Side-chain changes in a minibinder for 4-diphosphocytidyl-2-C-methyl-D-erythritol kinase

The target is 4-diphosphocytidyl-2-C-methyl-D-erythritol kinase from Piscirickettsiaceae.

Target sequence: MLNVTGQRADGYHELQTVFQLIAISDWLNFTPTKTGKVELNCSSVALANENNIVMRAAKLLQQYSACDLGVDIVLKKILPMGAGLGGGSSDAATTLVVLNALWGLGYSLQQLAELGVTLGADVPIFVLGESAWAEGIGDEITPMALPENWFVVVNSEHHCSTREVFSHNSLTRDNSAITIRDFLGGQQENVCLPVVREMNRELDGIYRQFAEFSKVYMTGTGSSMFAKCGTRQEAVTLSEQLPDSWAKWAVKGVNKSPLQMSLKQFLCRKDVTFVELE

Starting binder sequence: MRRERLGNLSPEELKELAEEIMEELGFDLEDVDIDVYEDPEEGYQVYILWIKEDGKFLILANPKEDYDSSVTYEDLVEALEMLKEERRRKRQ

Backbone model:
Amino acid sequence: MLNVTGQRADGYHELQTVFQLIAISDWLNFTPTKTGKVELNCSSVALANENNIVMRAAKLLQQYSACDLGVDIVLKKILPMGAGLGGGSSDAATTLVVLNALWGLGYSLQQLAELGVTLGADVPIFVLGESAWAEGIGDEITPMALPENWFVVVNSEHHCSTREVFSHNSLTRDNSAITIRDFLGGQQENVCLPVVREMNRELDGIYRQFAEFSKVYMTGTGSSMFAKCGTRQEAVTLSEQLPDSWAKWAVKGVNKSPLQMSLKQFLCRKDVTFVELE
Amino acid sequence: MRRERLGNLSPEELKELAEEIMEELGFDLEDVDIDVYEDPEEGYQVYILWIKEDGKFLILANPKEDYDSSVTYEDLVEALEMLKEERRRKRQ
Repeated sequence: MLNVTGQRADGYHELQTVFQLIAISDWLNFTPTKTGKVELNCSSVALANENNIVMRAAKLLQQYSACDLGVDIVLKKILPMGAGLGGGSSDAATTLVVLNALWGLGYSLQQLAELGVTLGADVPIFVLGESAWAEGIGDEITPMALPENWFVVVNSEHHCSTREVFSHNSLTRDNSAITIRDFLGGQQENVCLPVVREMNRELDGIYRQFAEFSKVYMTGTGSSMFAKCGTRQEAVTLSEQLPDSWAKWAVKGVNKSPLQMSLKQFLCRKDVTFVELE
Repeated sequence: MRRERLGNLSPEELKELAEEIMEELGFDLEDVDIDVYEDPEEGYQVYILWIKEDGKFLILANPKEDYDSSVTYEDLVEALEMLKEERRRKRQ
């Protein structure tokens, strides 16, 4: 769900949205160094660059903390970044939390979440590790319990930029605010979906084909669309009915990030120390 | 040993498999700590591997067998090979 209730004088939109966590399979290695450099090696060559959100997260924390230490990062992407699944934002959050520990910075999760807003509106959710309701410009976070649905997610190579969608004349910007209760009762519209369908014929075509089999939703302002299923078997069956040429996944929604919970448990172990580097 | 998807293994079996692969790759297992965390309700296994000498920290997330995105044996081997190659390159 995404609702736009206004626009600020600085051009940012007033929003209401829900962040649903899903199971994400990415692999990260962090090797702290004394070089002061942040380096990234990625399994996808297209993602091995300074614009990668993981690289940006490490540099942001380094600059914010005035830390002299560096890090070598290895990233093996299992799910594509930019697909609207939050995989990149999850990796960014992990980067903030792990480097906070490896560099001995001592920031709280709340401080890291606040820092993470500049990397992406959903990064704070992944730092905190809980599905949530968000308001304001996407930065006013309230954890919430969602029904544990299964999802079929379809990603397209065709993309609409967030800036272009929010700048579009057909976007309704004065919608009435809704409550968490209204959302849980079925008011789950993404007001950007009609805009995206108007802007991009290929995405509209995918929407129409997907809609033949299920009610279709869109993630944020991105190119990913999804359907909700009550069970894994329903999600798998629906996925099999969709074209094999589509990038598609059956995934489970979760209310708490197992990755962040496990990382917290590990970092609290008394025998875990990060030794001085050579 | 090869397995198509790792979600079928217990945390103990997964730890043993990772140790086996790391030993074959030439890691000193006395310098390695592997924790496997499982949440059966959320359908996730998380591997946290720590190489004590280097201060290296590897996080591997493995959805349970019922997910399309579950990790394979080949994925685990590739991740550990990437770790070994990074370690070799930095030590030169």

All structures and binding outcomes here are computational predictions, and none has been measured.

1. What happens when the starting binder changes tyrosine 37 to glutamine and leucine 58 to glycine? Prediction: The modelled interface improves greatly, and this variant becomes the parent. On the first strand, Gln37 gives up packing against target Gln265 and Phe266 but adds a hydrogen bond to Ser262. On the third strand, Gly58 only grazes target Asn29, where leucine rested, while binder Tyr47 and Leu49 now reach target Trp27. Removing the leucine may make room for that ring, although neither change is tested alone.

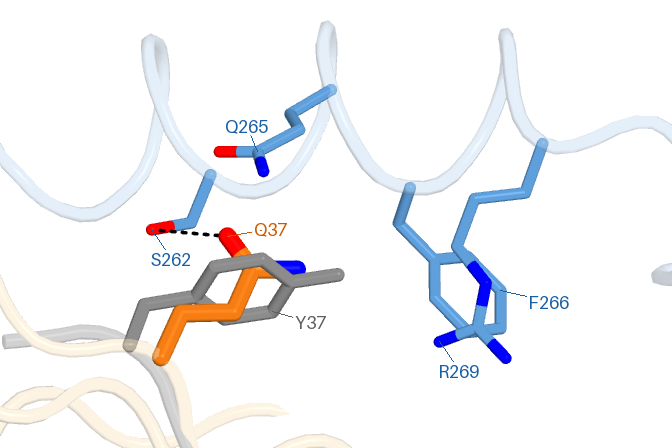
Tyrosine 37 (gray) to glutamine (orange), with target Ser262, Gln265 and Phe266 in blue. Only one of the repeated predictions is pictured each time, with dashes for its possible hydrogen bonds; only those that persist from model to model count as bonds in the text.

2. How does the parent respond to tryptophan 50 to arginine and serine 70 to aspartate? Prediction: The variant comes out behind and is set aside. Trp50, on the second strand, lies against target Phe266, Thr273 and Phe274, whereas arginine hardly engages this patch. Binder loop position 70 has no lasting target contact either way, so lost aromatic packing is the likelier cause.

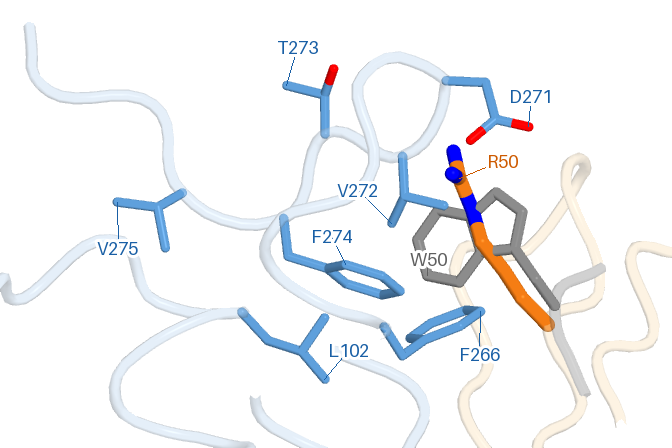
Tryptophan 50 to arginine, beside target Phe266, Thr273 and Phe274.

3. What follows from phenylalanine 57 to methionine with alanine 79 to serine? Prediction: The modelled interface deteriorates, so the parent stays. Met57 preserves the third strand's backbone pairing with target Phe30 and still meets Val98 and Phe266, but loses Leu263 and a hydrogen bond to Asn29. In the second helix, Ser79 retains target Trp27 but loses Lys76. Either the reduced packing or a polar hydroxyl against the tryptophan ring could contribute.

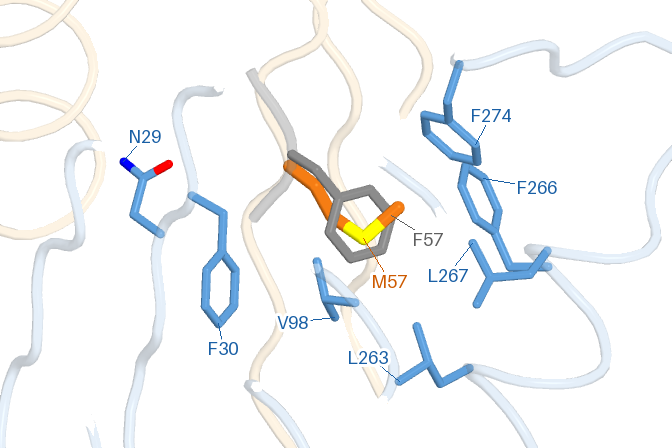
Phenylalanine 57 to methionine, among target Phe30, Val98, Leu263 and Phe266.

4. What is the effect of glutamine 37 to asparagine and leucine 83 to tyrosine? Prediction: This pair falls far behind the parent. The shorter Asn37 loses the hydrogen bond to target Ser262. Tyr83, in the second helix, adds one to target Asn29, but the backbone of binder Phe57 loses its own bond to that residue. These shifts do not clearly explain so large a setback.

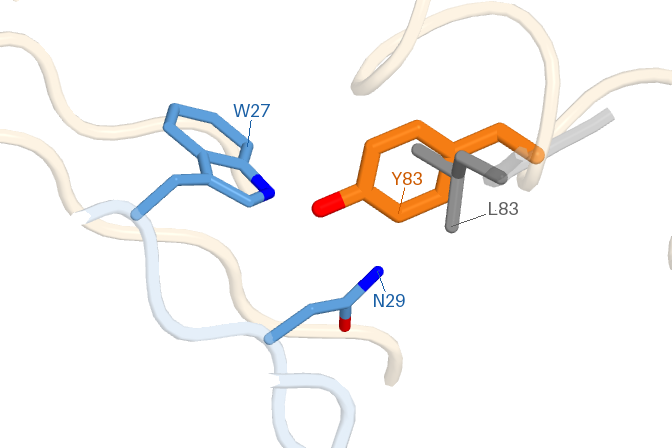
Leucine 83 to tyrosine near target Trp27 and Asn29, with the old binder laid onto the new pose.

5. Where do tyrosine 44 to valine and tyrosine 67 to aspartate leave the design? Prediction: It finishes about level, and the parent is retained. Val44, on the second strand, loses target Ala23 but keeps Pro258, and binder loop residue Asp67 touches target Trp150 as tyrosine did. Neither binder ring appears essential here.

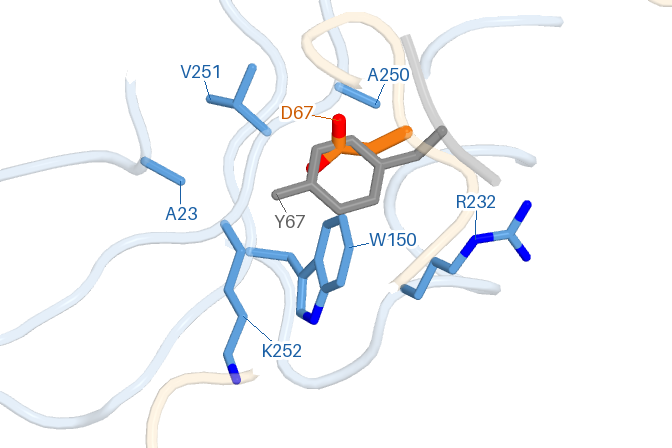
Tyrosine 67 to aspartate, near target Trp150, Arg232 and Lys252.

6. What comes of valine 46 to leucine together with aspartate 68 to isoleucine? Prediction: The modelled interface deteriorates sharply, and both changes are dropped. The variant cannot be placed reliably, so its contacts are unknown. In the parent, second-strand Val46 fits against target Pro258 and Ser262, while loop residue Asp68 hydrogen-bonds to the backbone of target Ala250. Leucine may crowd the target helix, and an isoleucine side chain cannot form that bond.

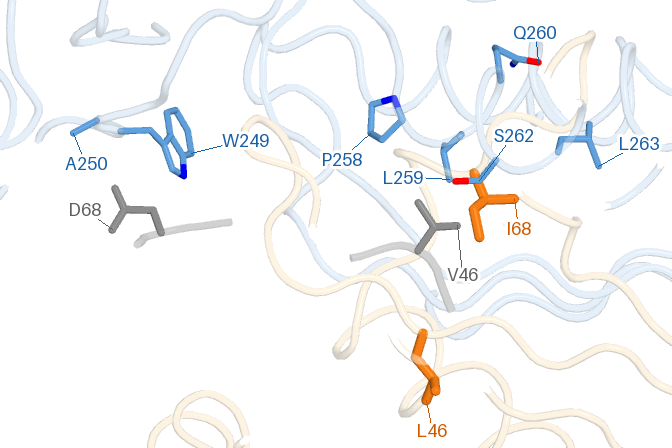
Aspartate 68 to isoleucine and valine 46 to leucine, laid onto the parent's pose near target Ala250, Pro258 and Ser262.

7. How do tyrosine 44 to arginine and aspartate 54 to glutamate fare? Prediction: They come out far behind, with no dependable binding arrangement, and the parent stands. Binder Tyr44 had contacted target Ala23 and Pro258, while loop residue Asp54 only brushed target Thr31. Since valine is tolerated at 44, the trouble may be a long, charged side chain at a nonpolar patch, though the glutamate cannot be excluded.

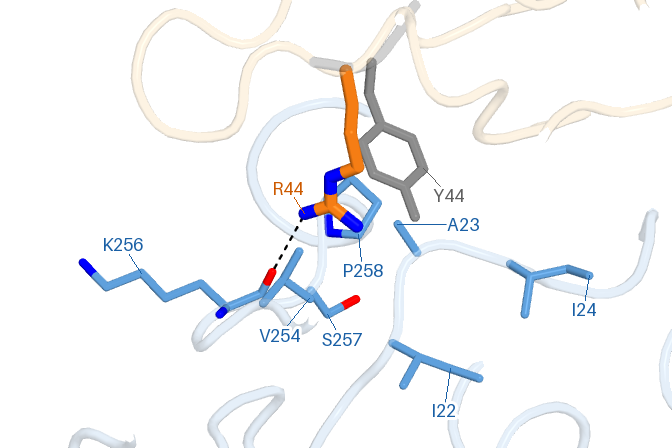
Tyrosine 44 to arginine, beside target Ala23, Val254 and Pro258.

8. What do glycine 58 to asparagine and lysine 90 to tyrosine do? Prediction: The modelled interface deteriorates, and neither is kept. Asn58 hydrogen-bonds to target Trp27, but binder Leu49 loses that ring, consistent with a need for space at 58. In the second helix, Tyr90 meets target Thr31 and Thr33 and hydrogen-bonds to Asp72, at the cost of salt bridges to Glu39 and Asp72. New contacts need not repay those they displace.

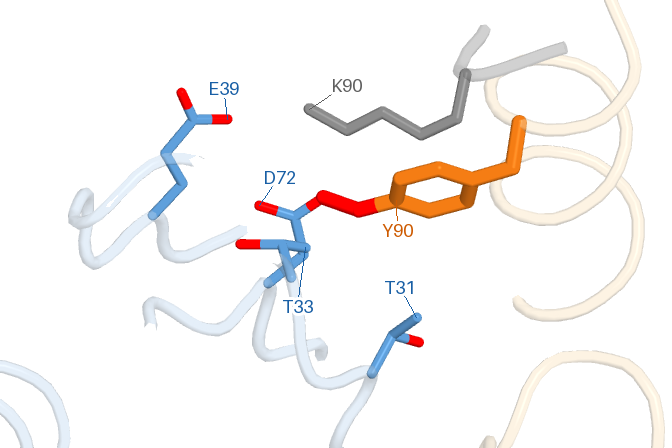
Lysine 90 to tyrosine, with target Thr31, Thr33, Glu39 and Asp72.

9. What results from lysine 56 to histidine and leucine 60 to methionine, both on the third strand? Prediction: The variant comes out ahead and becomes the parent. His56 keeps a hydrogen bond to target Thr31 and adds one to Asn29. Met60 stays against target Trp27 but leaves Ser25 and Asp26. A shorter polar residue may suit the target's polar strand surface, or flexible methionine may settle more easily.

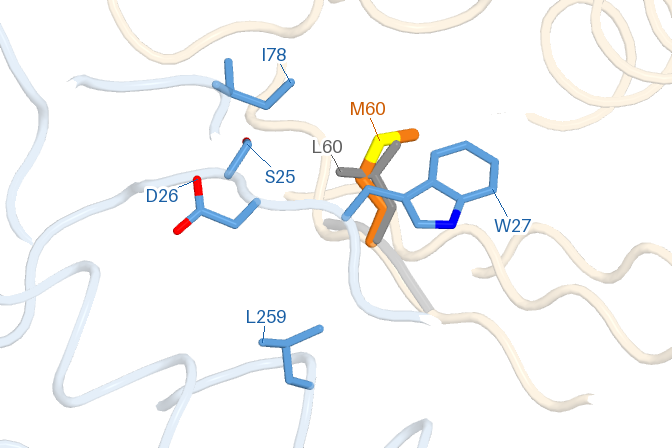
Leucine 60 to methionine, near target Ser25, Asp26 and Trp27.

10. How does this parent take tryptophan 50 to lysine and isoleucine 59 to aspartate? Prediction: The pair falls far behind and is discarded, with no trustworthy placement on the target. Binder Trp50 had covered target Phe266 and Val272. Ile59, on the third strand, had paired its backbone with target Leu28 and rested against Leu259. Both changes bring charge to nonpolar surfaces, where shedding water is probably costly.

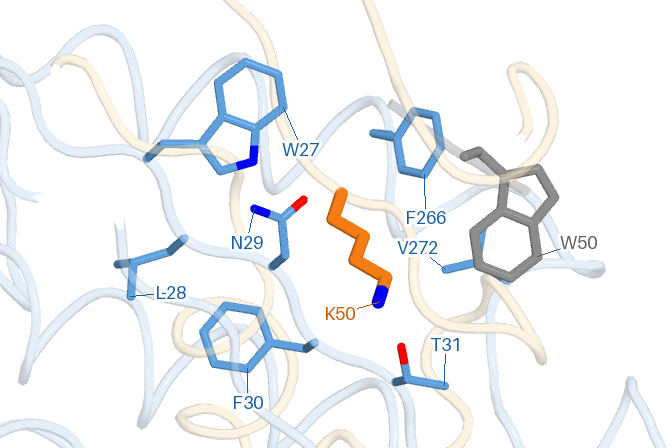
Tryptophan 50 to lysine, laid onto the parent's pose near target Phe266 and Val272.

11. What if isoleucine 59 to aspartate comes with glutamate 78 to tryptophan instead? Prediction: Again the modelled interface deteriorates severely, no reliable pose emerges, and the parent stays. Replacing Glu78 in the second helix removes a salt bridge to target Lys76. Asp59 is common to both rounds, which suggests that this position needs a nonpolar side chain, without isolating the effect.

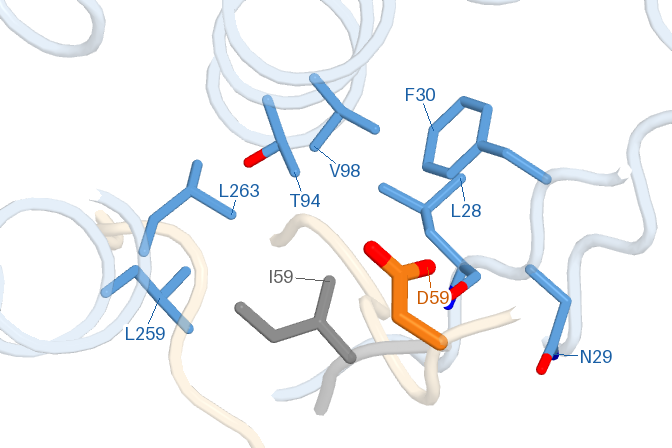
Isoleucine 59 to aspartate, laid onto the parent's pose near target Leu28, Leu259 and Leu263.

12. What happens with alanine 61 to tyrosine and lysine 90 to methionine? Prediction: The modelled interface holds about steady, and the parent is kept. On the third strand, Tyr61 maintains the backbone hydrogen bond to target Ser25 and shifts its packing from Leu259 to Pro258. Met90 lies against target Thr31 and Asp72 without the lysine's salt bridges, so those seem dispensable unless the tyrosine compensates.

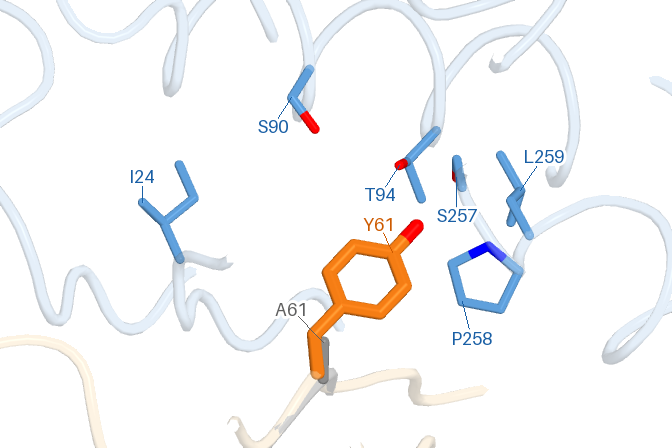
Alanine 61 to tyrosine, beside target Ile24, Pro258 and Leu259.

13. How do serine 69 to alanine and aspartate 75 to lysine compare with the parent? Prediction: They land far behind and are dropped, leaving the binder's position uncertain. Binder loop residue Ser69 had hydrogen-bonded to the backbone of target Ala23, and second-helix Asp75 had touched target Ile78. Alanine lacks the hydroxyl, and lysine may be repelled by nearby target Lys76.

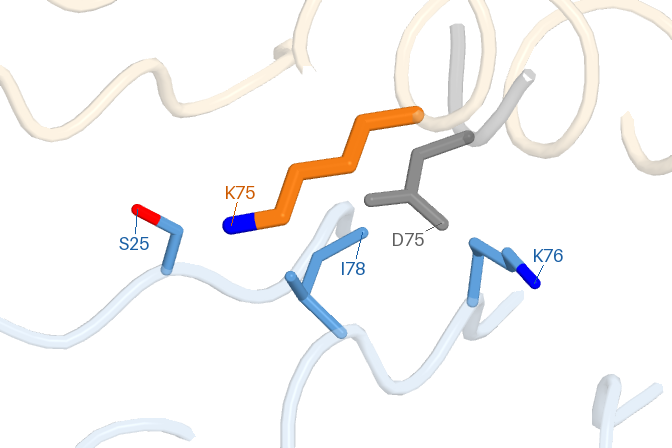
Aspartate 75 to lysine, laid onto the parent's pose near target Lys76 and Ile78.

14. What follows from glutamine 37 to tyrosine and histidine 56 to serine? Prediction: The modelled interface improves, and both changes carry forward. Tyr37 trades the hydrogen bond to target Ser262 for packing across Ser262 and Gln265. Ser56 keeps the bond to target Thr31 and releases Asn29, which binder Leu83 now contacts. Binder Leu49 also regains target Trp27, and binder Met60 reaches target Ile78. With tyrosine restored, Gly58 looks the likelier source of the gain in round 1.

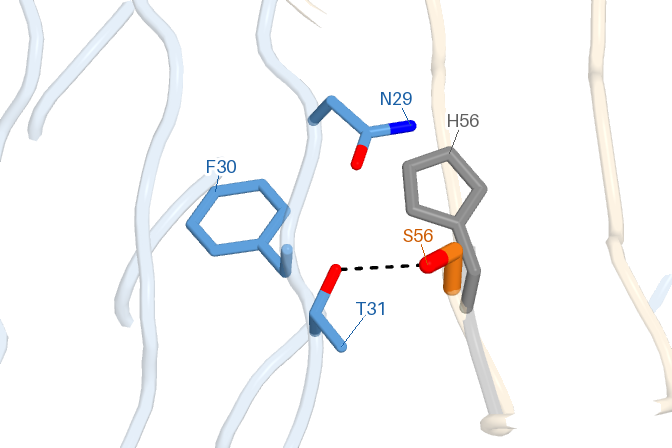
Histidine 56 to serine, with target Asn29, Phe30 and Thr31.

15. What is the effect of aspartate 54 to histidine and phenylalanine 57 to tyrosine? Prediction: This variant comes out behind, leaving the parent in place. His54 makes only glancing contact with target Thr31, where aspartate packed. Tyr57 keeps target Val98, Leu102 and Phe266 but loses Leu263 and Phe274, and binder Ile59 loses target Leu259 and Leu263. A hydroxyl in this hydrophobic pocket may unsettle the adjoining packing.

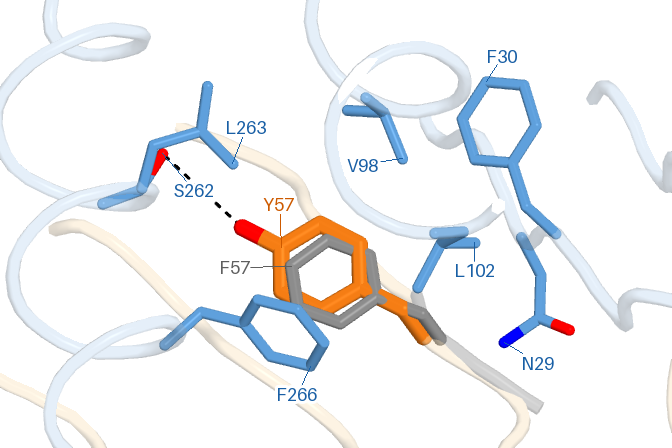
Phenylalanine 57 to tyrosine, among target Val98, Leu102, Leu263 and Phe266.

16. Where do tryptophan 50 to methionine and phenylalanine 57 to valine lead? Prediction: The variant roughly ties with the parent, which stays. Met50 covers target Phe266, Val272 and Phe274 just as tryptophan does. Val57 reaches less of the pocket but retains target Val98, Phe266 and the backbone pairing with Phe30. Nonpolar character may matter more here than a ring, which casts some suspicion on Ser79 in round 3.

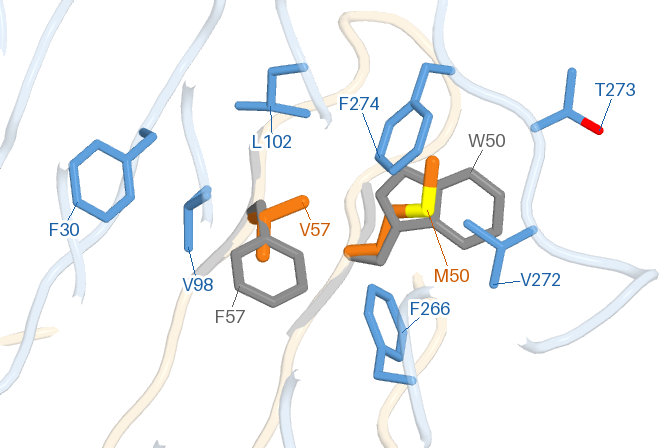
Phenylalanine 57 to valine and tryptophan 50 to methionine, near target Val98, Phe266, Val272 and Phe274.

17. What comes of alanine 61 to proline and aspartate 66 to arginine? Prediction: The modelled interface deteriorates, and neither change is adopted. Pro61 has no backbone amide hydrogen, and the bond to target Ser25 disappears along with packing against Pro258 and Leu259. Binder loop residue 66 moves from target Trp150 to Ile24 and Ile78. Binder Tyr47 and Leu49 also lose target Trp27, suggesting a disturbance that spreads across the sheet.

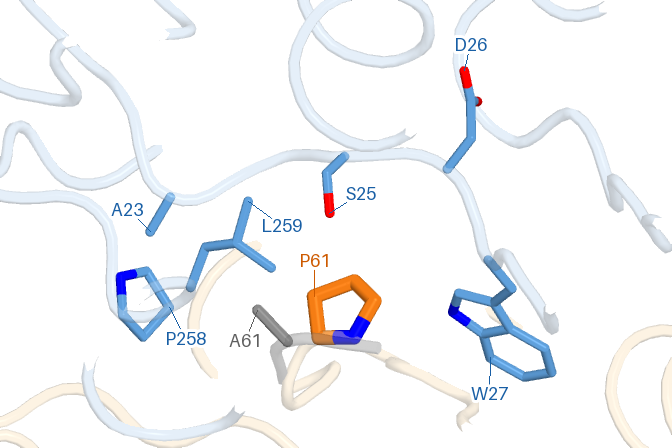
Alanine 61 to proline, beside target Ser25, Trp27, Pro258 and Leu259.

The best design overall comes from round 14. It finishes far ahead of the start in the prediction, with a confidently modelled interface. Its net changes are lysine 56 to serine, leucine 58 to glycine and leucine 60 to methionine.

Final binder sequence: MRRERLGNLSPEELKELAEEIMEELGFDLEDVDIDVYEDPEEGYQVYILWIKEDGSFGIMANPKEDYDSSVTYEDLVEALEMLKEERRRKRQ

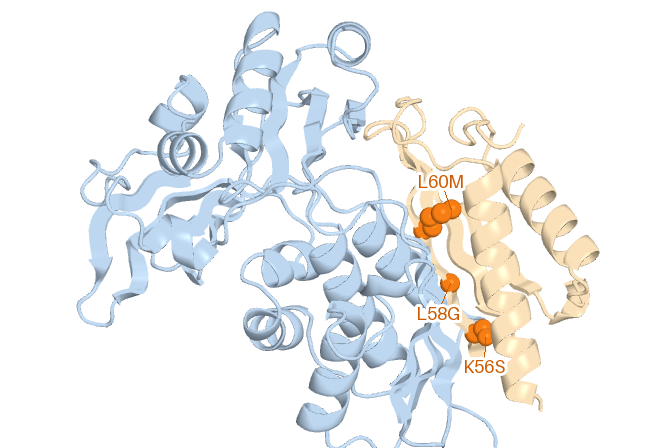
The whole final complex, with the target pale blue, the binder pale orange and side chains that differ from the start as orange spheres.

For this target, the predictions favor a binder strand whose backbone bonds at positions 57, 59 and 61 to target Phe30, Leu28 and Ser25. They favor nonpolar side chains at binder positions 46, 48, 50, 57 and 59, covering the target helix from Pro258 to Phe266 and nearby Val98 and Phe274. Glycine at binder position 58 appears to leave room for target Trp27 among binder Tyr47, Leu49, Met60 and Ala79. A compact hydrogen-bonding residue at 56 suits target Thr31, and the binder's acidic Asp75 and Glu78 complement target Lys76.

Because the changes come in pairs, the cautions are inferences. The predictions disfavor charge at binder positions 50 and 59, arginine at 44, lysine at 75, a hydroxyl at 57 or 79, extra bulk at 46 or 58, and proline at 61. They also favor keeping polar side chains at loop positions 68 and 69.